Scientist: A tryptophan on a strand marks this site on our target, a YdhG-like domain-containing protein.

The target sequence is MATTKTLATFDDILSIAKAEPRLVCESLRRTIVSLHSEVVELAWPKLKIISLGIGPRKMTEHYAYLSVHDAYVNLGFYHGTSLADPHGIMQGTGKALRHVKVRAVSTSSSAPVIELLQLAIADRKRHAHRA

The starting minibinder is MSEKLKKLEDLLENIPEGADAEDVRREFNRRYFGGREDEEWSYDEFLEYLFEFDDYMERLEAAQ

Colleague: Every structure and outcome here comes from computational prediction, with nothing measured in a lab. Substitutions are always in the binder, and the partners they touch belong to the target.

Scientist: Take Y43R+L50A+E52K+E58K. Tyr43 hydrogen-bonds to target Ser67, His69 and Asn74, Leu50 touches Trp44 and Leu47, Glu52 meets Met59, and Glu58 pairs with Lys58. How does predicted affinity change?

Colleague: It falls sharply, leaving no reliable pose. Lost packing and a lysine facing target Lys58 may both contribute.

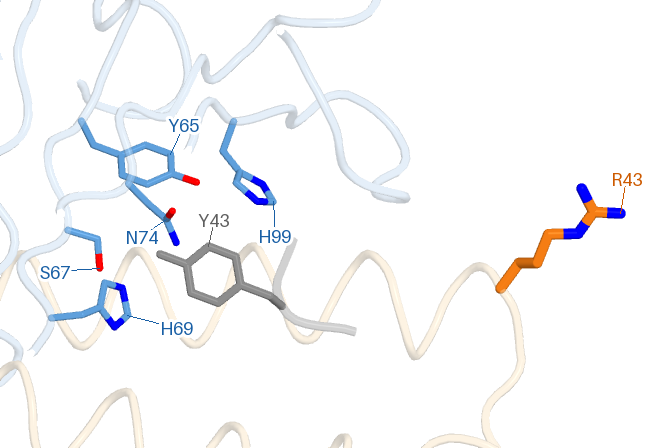
Y43R is overlaid on the parent's pose near target Ser67, His69 and Asn74, with the old side chain gray, the new orange and target residues blue. Throughout, dashed lines are the polar contacts of just the one model drawn; the discussion ignores those that don't recur across predictions.

Scientist: Suppose someone swaps in Y43R+D44L+F51I+D54E. Besides Tyr43's bonds, Asp44 bonds to target Thr93 and His99, Phe51 contacts Ile49, Tyr65, Tyr78 and Leu97, and Asp54 pairs with Lys58. An upgrade?

Colleague: No, a large predicted downgrade, with placement uncertain. Leucine cannot make aspartate's hydrogen bonds, one plausible cause among several.

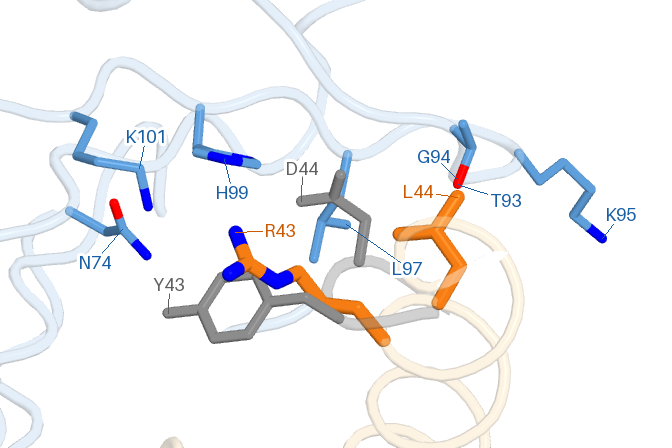
D44L+Y43R is overlaid on the parent's pose near target Asn74, Thr93 and His99.

Scientist: L12Y+G18F+D44W+F51P also changes Asp44 and Phe51, plus Leu12, against target Trp44 and Leu47, and Gly18, whose backbone bonds to Lys48. Does it bind less well than the parent?

Colleague: Yes, far less well in the prediction, which finds no convincing pose. Proline may disrupt the binder's main contact helix.

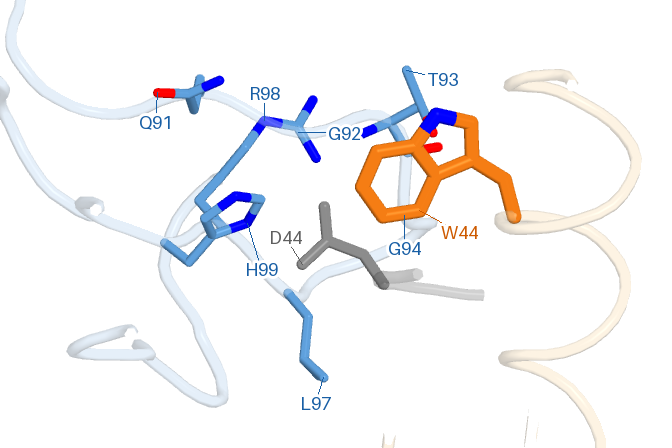
D44W is overlaid on the parent's pose near target Thr93, Leu97 and His99.

Scientist: L12Y+L47Y+L50V+E58Y alters both leucines on target Trp44, the salt bridge to Lys58, and binder Leu47, which touches Tyr65. What happens to predicted affinity?

Colleague: It drops steeply, and the new contacts are unresolved. Tyrosines might crowd spaces that accommodate leucine.

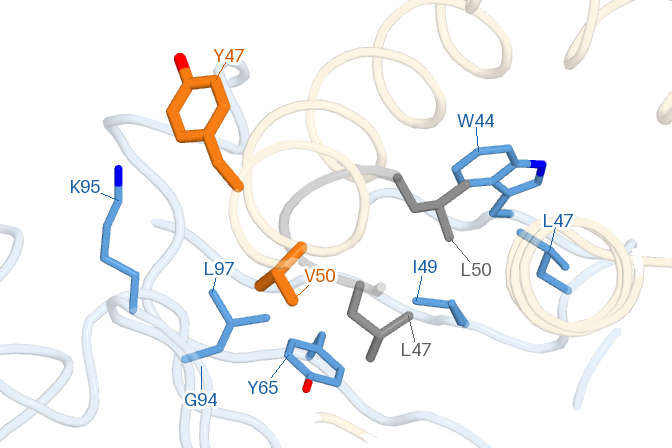
L50V+L47Y is overlaid on the parent's pose near target Trp44, Ile49 and Tyr65.

Scientist: Would E17D+L47M+E52D be an upgrade? Glu17 has no steady partner, while binder Leu47 and Glu52 touch target Tyr65 and Met59 respectively.

Colleague: No, a large predicted downgrade, without a dependable pose. The contacts don't explain why such conservative substitutions cost so much.

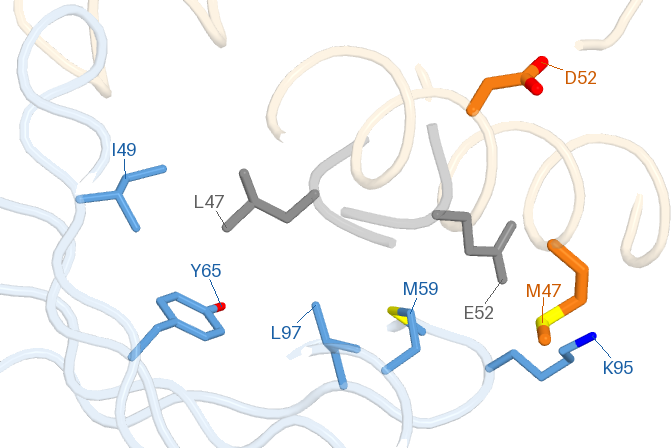
L47M+E52D is overlaid on the parent's pose near target Met59 and Tyr65.

Scientist: Y43T+L47V+E52I+D55S replaces residues touching target His69, Tyr65 and, for the last two, Met59. Is binding weaker?

Colleague: Yes, it is predicted to be much weaker. No clear pose emerges, but shorter side chains may leave gaps along the helix.

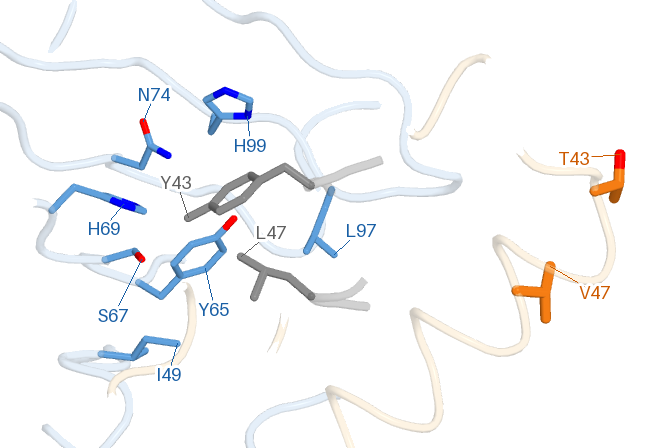
Y43T+L47V is overlaid on the parent's pose near target Tyr65, His69 and Asn74.

Scientist: Describe the effect of E48V+F51T+D55F. Glu48 bonds to the backbone of target Lys95, Ala96 and Leu97, Phe51 occupies the hydrophobic patch around Tyr65, and Asp55 touches Met59.

Colleague: Predicted affinity falls heavily, with no settled pose. Valine cannot hydrogen-bond to that loop through its side chain, and threonine probably covers the patch poorly.

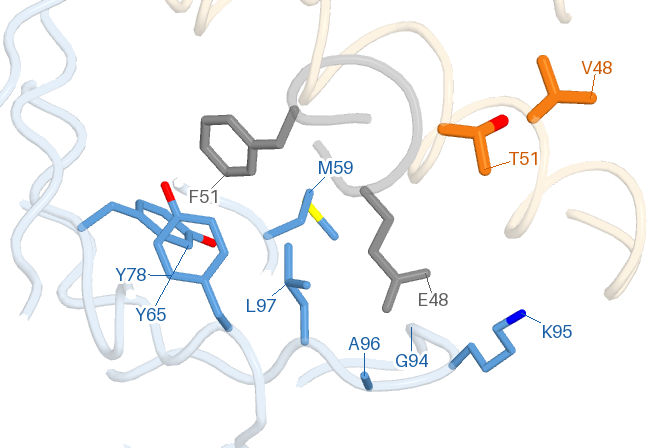
F51T+E48V is overlaid on the parent's pose near target Tyr78, Lys95 and Leu97.

Scientist: Would A19F+D44M+L47Y help? Ala19 grazes target Lys46 and Lys48, Asp44 bonds to Thr93 and His99, and binder Leu47 meets Tyr65.

Colleague: No, computed binding is far worse and the pose unreliable. Losing Asp44's bonds while adding two rings could spoil the fit.

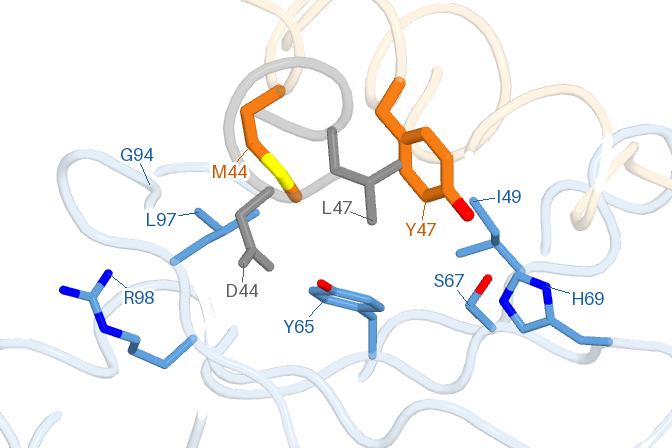
D44M+L47Y is overlaid on the parent's pose near target Tyr65 and Leu97.

Scientist: Does D20M+Y43N+E45Y+R59E bind less well? Asp20 and Tyr43 bond to target His69, Glu45 skims Thr93 and Gly94, and Arg59 has no steady partner.

Colleague: Yes, far less well, as modelled. Met20 touches target Lys46, Tyr45 bonds to Thr93's backbone, and Glu59 pairs with Arg57. But Asn43 lacks steady contact, and binder Leu12, Ile15 and Gly18 lose interactions, which seemingly outweighs the gains.

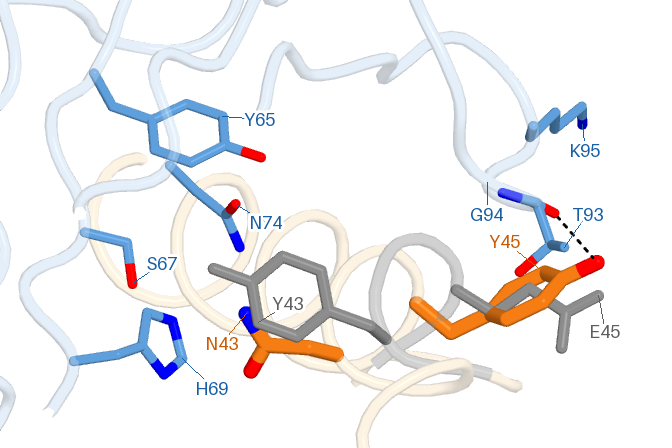
Y43N+E45Y is shown near target His69, Asn74 and Thr93.

Scientist: D20N+Y43N+L50V changes those same His69 partners and Leu50, on target Trp44 and Leu47. Where does predicted affinity go?

Colleague: Far down. Both asparagines only brush the target, Val50 keeps just Trp44, and binder Leu12 loses Trp44 while Glu58 loses its salt bridge. The losses probably add up.

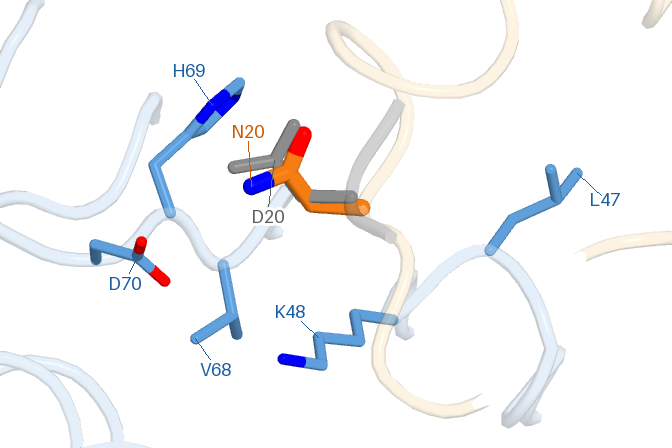
D20N is shown near target Lys48, His69 and Asp70.

Scientist: Suppose the parent, still the starting design, takes D10A+N14Q+Y43I+L47M. Asp10 and Asn14 lack steady partners, Tyr43 bonds to target Ser67, His69 and Asn74, and binder Leu47 touches Tyr65. An upgrade?

Colleague: Yes, a predicted upgrade, and this becomes the parent. Met47 reaches target Ile49 as well as Tyr65, and the backbones of binder Leu12, Ile15 and Gly18 gain bonds to Lys46, though some packing on target Trp44 and Leu47 goes. Ala10 and Gln14 stay out of contact and Ile43 hardly touches, so the tyrosine is dispensable here. Methionine's flexible reach may help, but it also appears in a much poorer variant and cannot take sole credit.

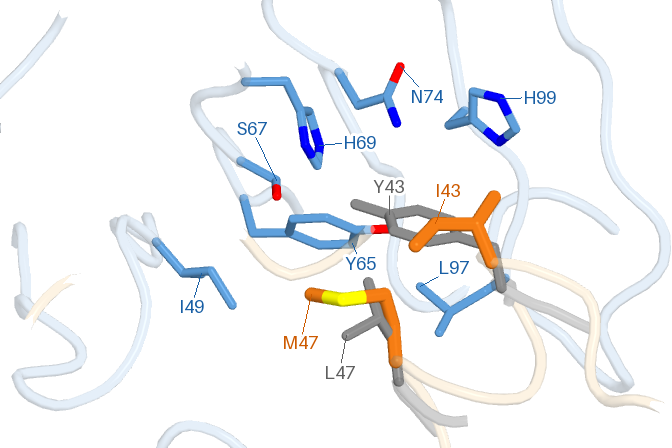
Y43I+L47M is shown near target Ile49, Tyr65 and Asn74.

Scientist: Does A21I+L50D+D54S bind less well than this parent? Ala21 grazes target Leu47 and Ile49, Leu50 and Asp54 touch Trp44, and Asp54 pairs with Lys58.

Colleague: Yes, predicted binding is far weaker, with no trustworthy pose. A charge against the tryptophan and a lost salt bridge are likely liabilities.

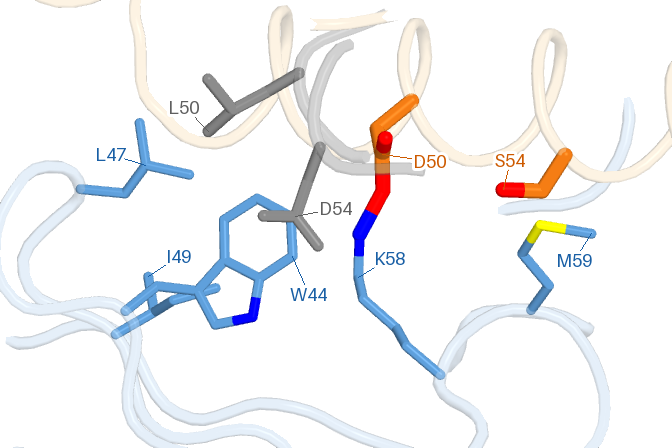
L50D+D54S is shown near target Trp44, Leu47 and Lys58.

Scientist: How does D20Y+D44I+F51V affect predicted affinity? Asp20 bonds to target His69 and Asp70's backbone, Asp44 to Thr93 and His99, and Phe51 now touches Trp44, Tyr65, Tyr78 and Leu97.

Colleague: It plunges, leaving the contacts uncertain. Removing both aspartates' bonds and shrinking position 51 could each contribute.

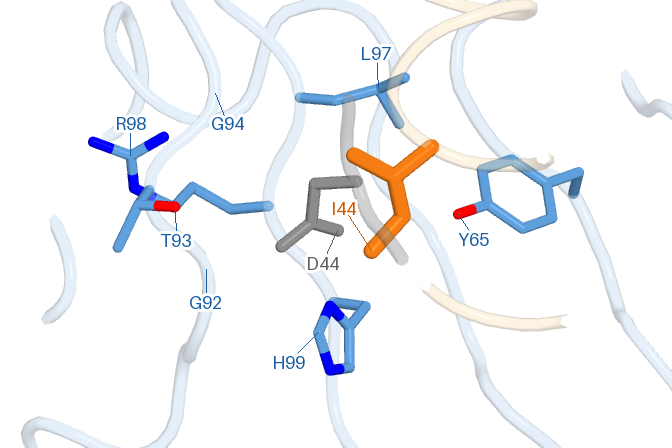
D44I is shown near target Thr93, Leu97 and His99.

Scientist: Would D20H+A21S+F51Y improve binding? Asp20 holds target His69, Ala21 grazes it, and Phe51 sits in the hydrophobic patch.

Colleague: No, it is a large predicted downgrade, without a clear pose. The patch may disfavor an added hydroxyl, though either other substitution could be responsible.

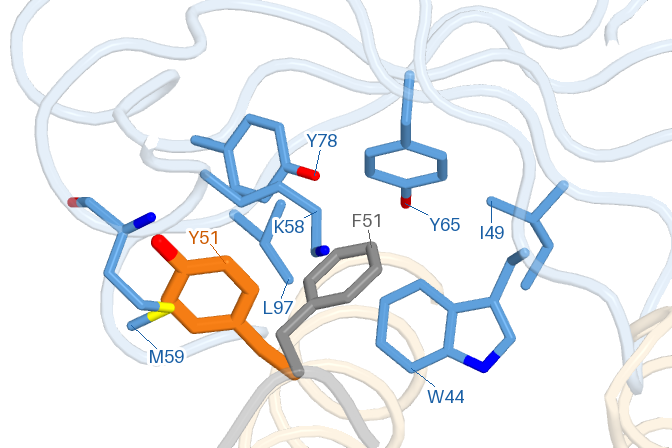
F51Y is overlaid on the parent's pose near target Trp44, Tyr65 and Tyr78.

Scientist: Is G18K+A21M+D44E+E48N weaker than the parent? Gly18 bonds to target Lys46 and Lys48, Ala21 skims Ile49, and both acids grip the loop from Thr93 to Leu97.

Colleague: Yes, much weaker by prediction, with placement unresolved. That loop may demand precise side-chain lengths, and the binder's own loop may need glycine's flexibility.

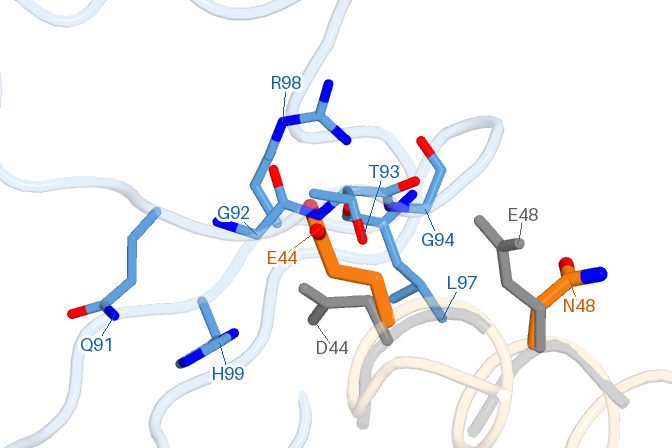
D44E+E48N is overlaid on the parent's pose near target Thr93, Gly94 and Leu97.

Scientist: Describe the change with E40Y+I43Y+E61A. Neither glutamate has a steady partner, and Ile43 brushes target Asn74 and His99.

Colleague: Predicted affinity rises, and the variant becomes the parent. Restored Tyr43 bonds to target Ser67 and Asn74 and rests against His69 and His99, while binder Gly18 gains a backbone bond to Pro45. Tyr40 and Ala61 make no steady contact, so Tyr43 is the likeliest contributor, though nothing isolates it.

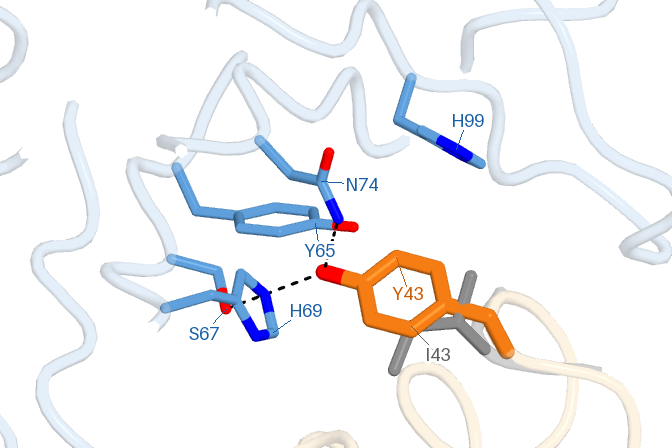
I43Y is shown near target Ser67, His69, Asn74 and His99.

Scientist: Which design is best overall?

Colleague: That one, carrying D10A+N14Q+E40Y+L47M+E61A. It is predicted to bind far better than the start, with a confidently modelled interface.

Its sequence is MSEKLKKLEALLEQIPEGADAEDVRREFNRRYFGGREDEYWSYDEFMEYLFEFDDYMERLAAAQ

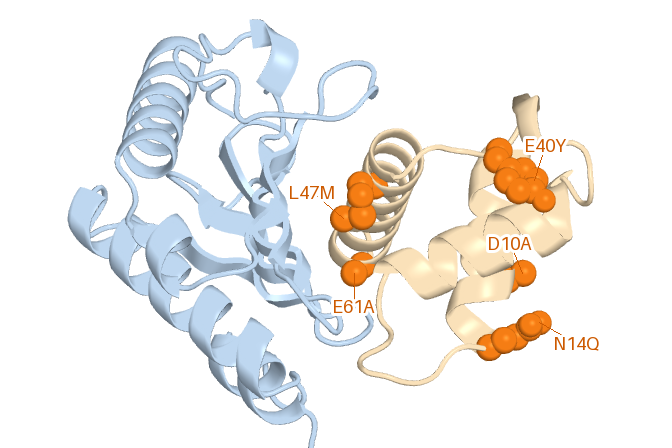
The final complex shows the target pale blue and the binder pale orange, with side chains differing from the start as orange spheres.

Scientist: What does this target want from a binder?

Colleague: The predictions favor a helix combining hydrophobic packing with well-placed acids. Binder Met47, Leu50 and Phe51 cover the surface around target Trp44, Ile49, Tyr65 and Leu97. Asp44 and Glu48 hydrogen-bond to the target's loop backbone, and Asp54 pairs with Lys58. Tyrosine suits position 43, although isoleucine can be tolerated. In the binder's loop, Gly18 offers backbone bonds around target Lys46, and Asp20 holds His69.

Because substitutions come in groups, the cautions are inferences. The predictions favor keeping Asp20, Asp44, Glu48 and Phe51, and avoiding tyrosine or valine at binder position 47 and small or charged side chains at 50.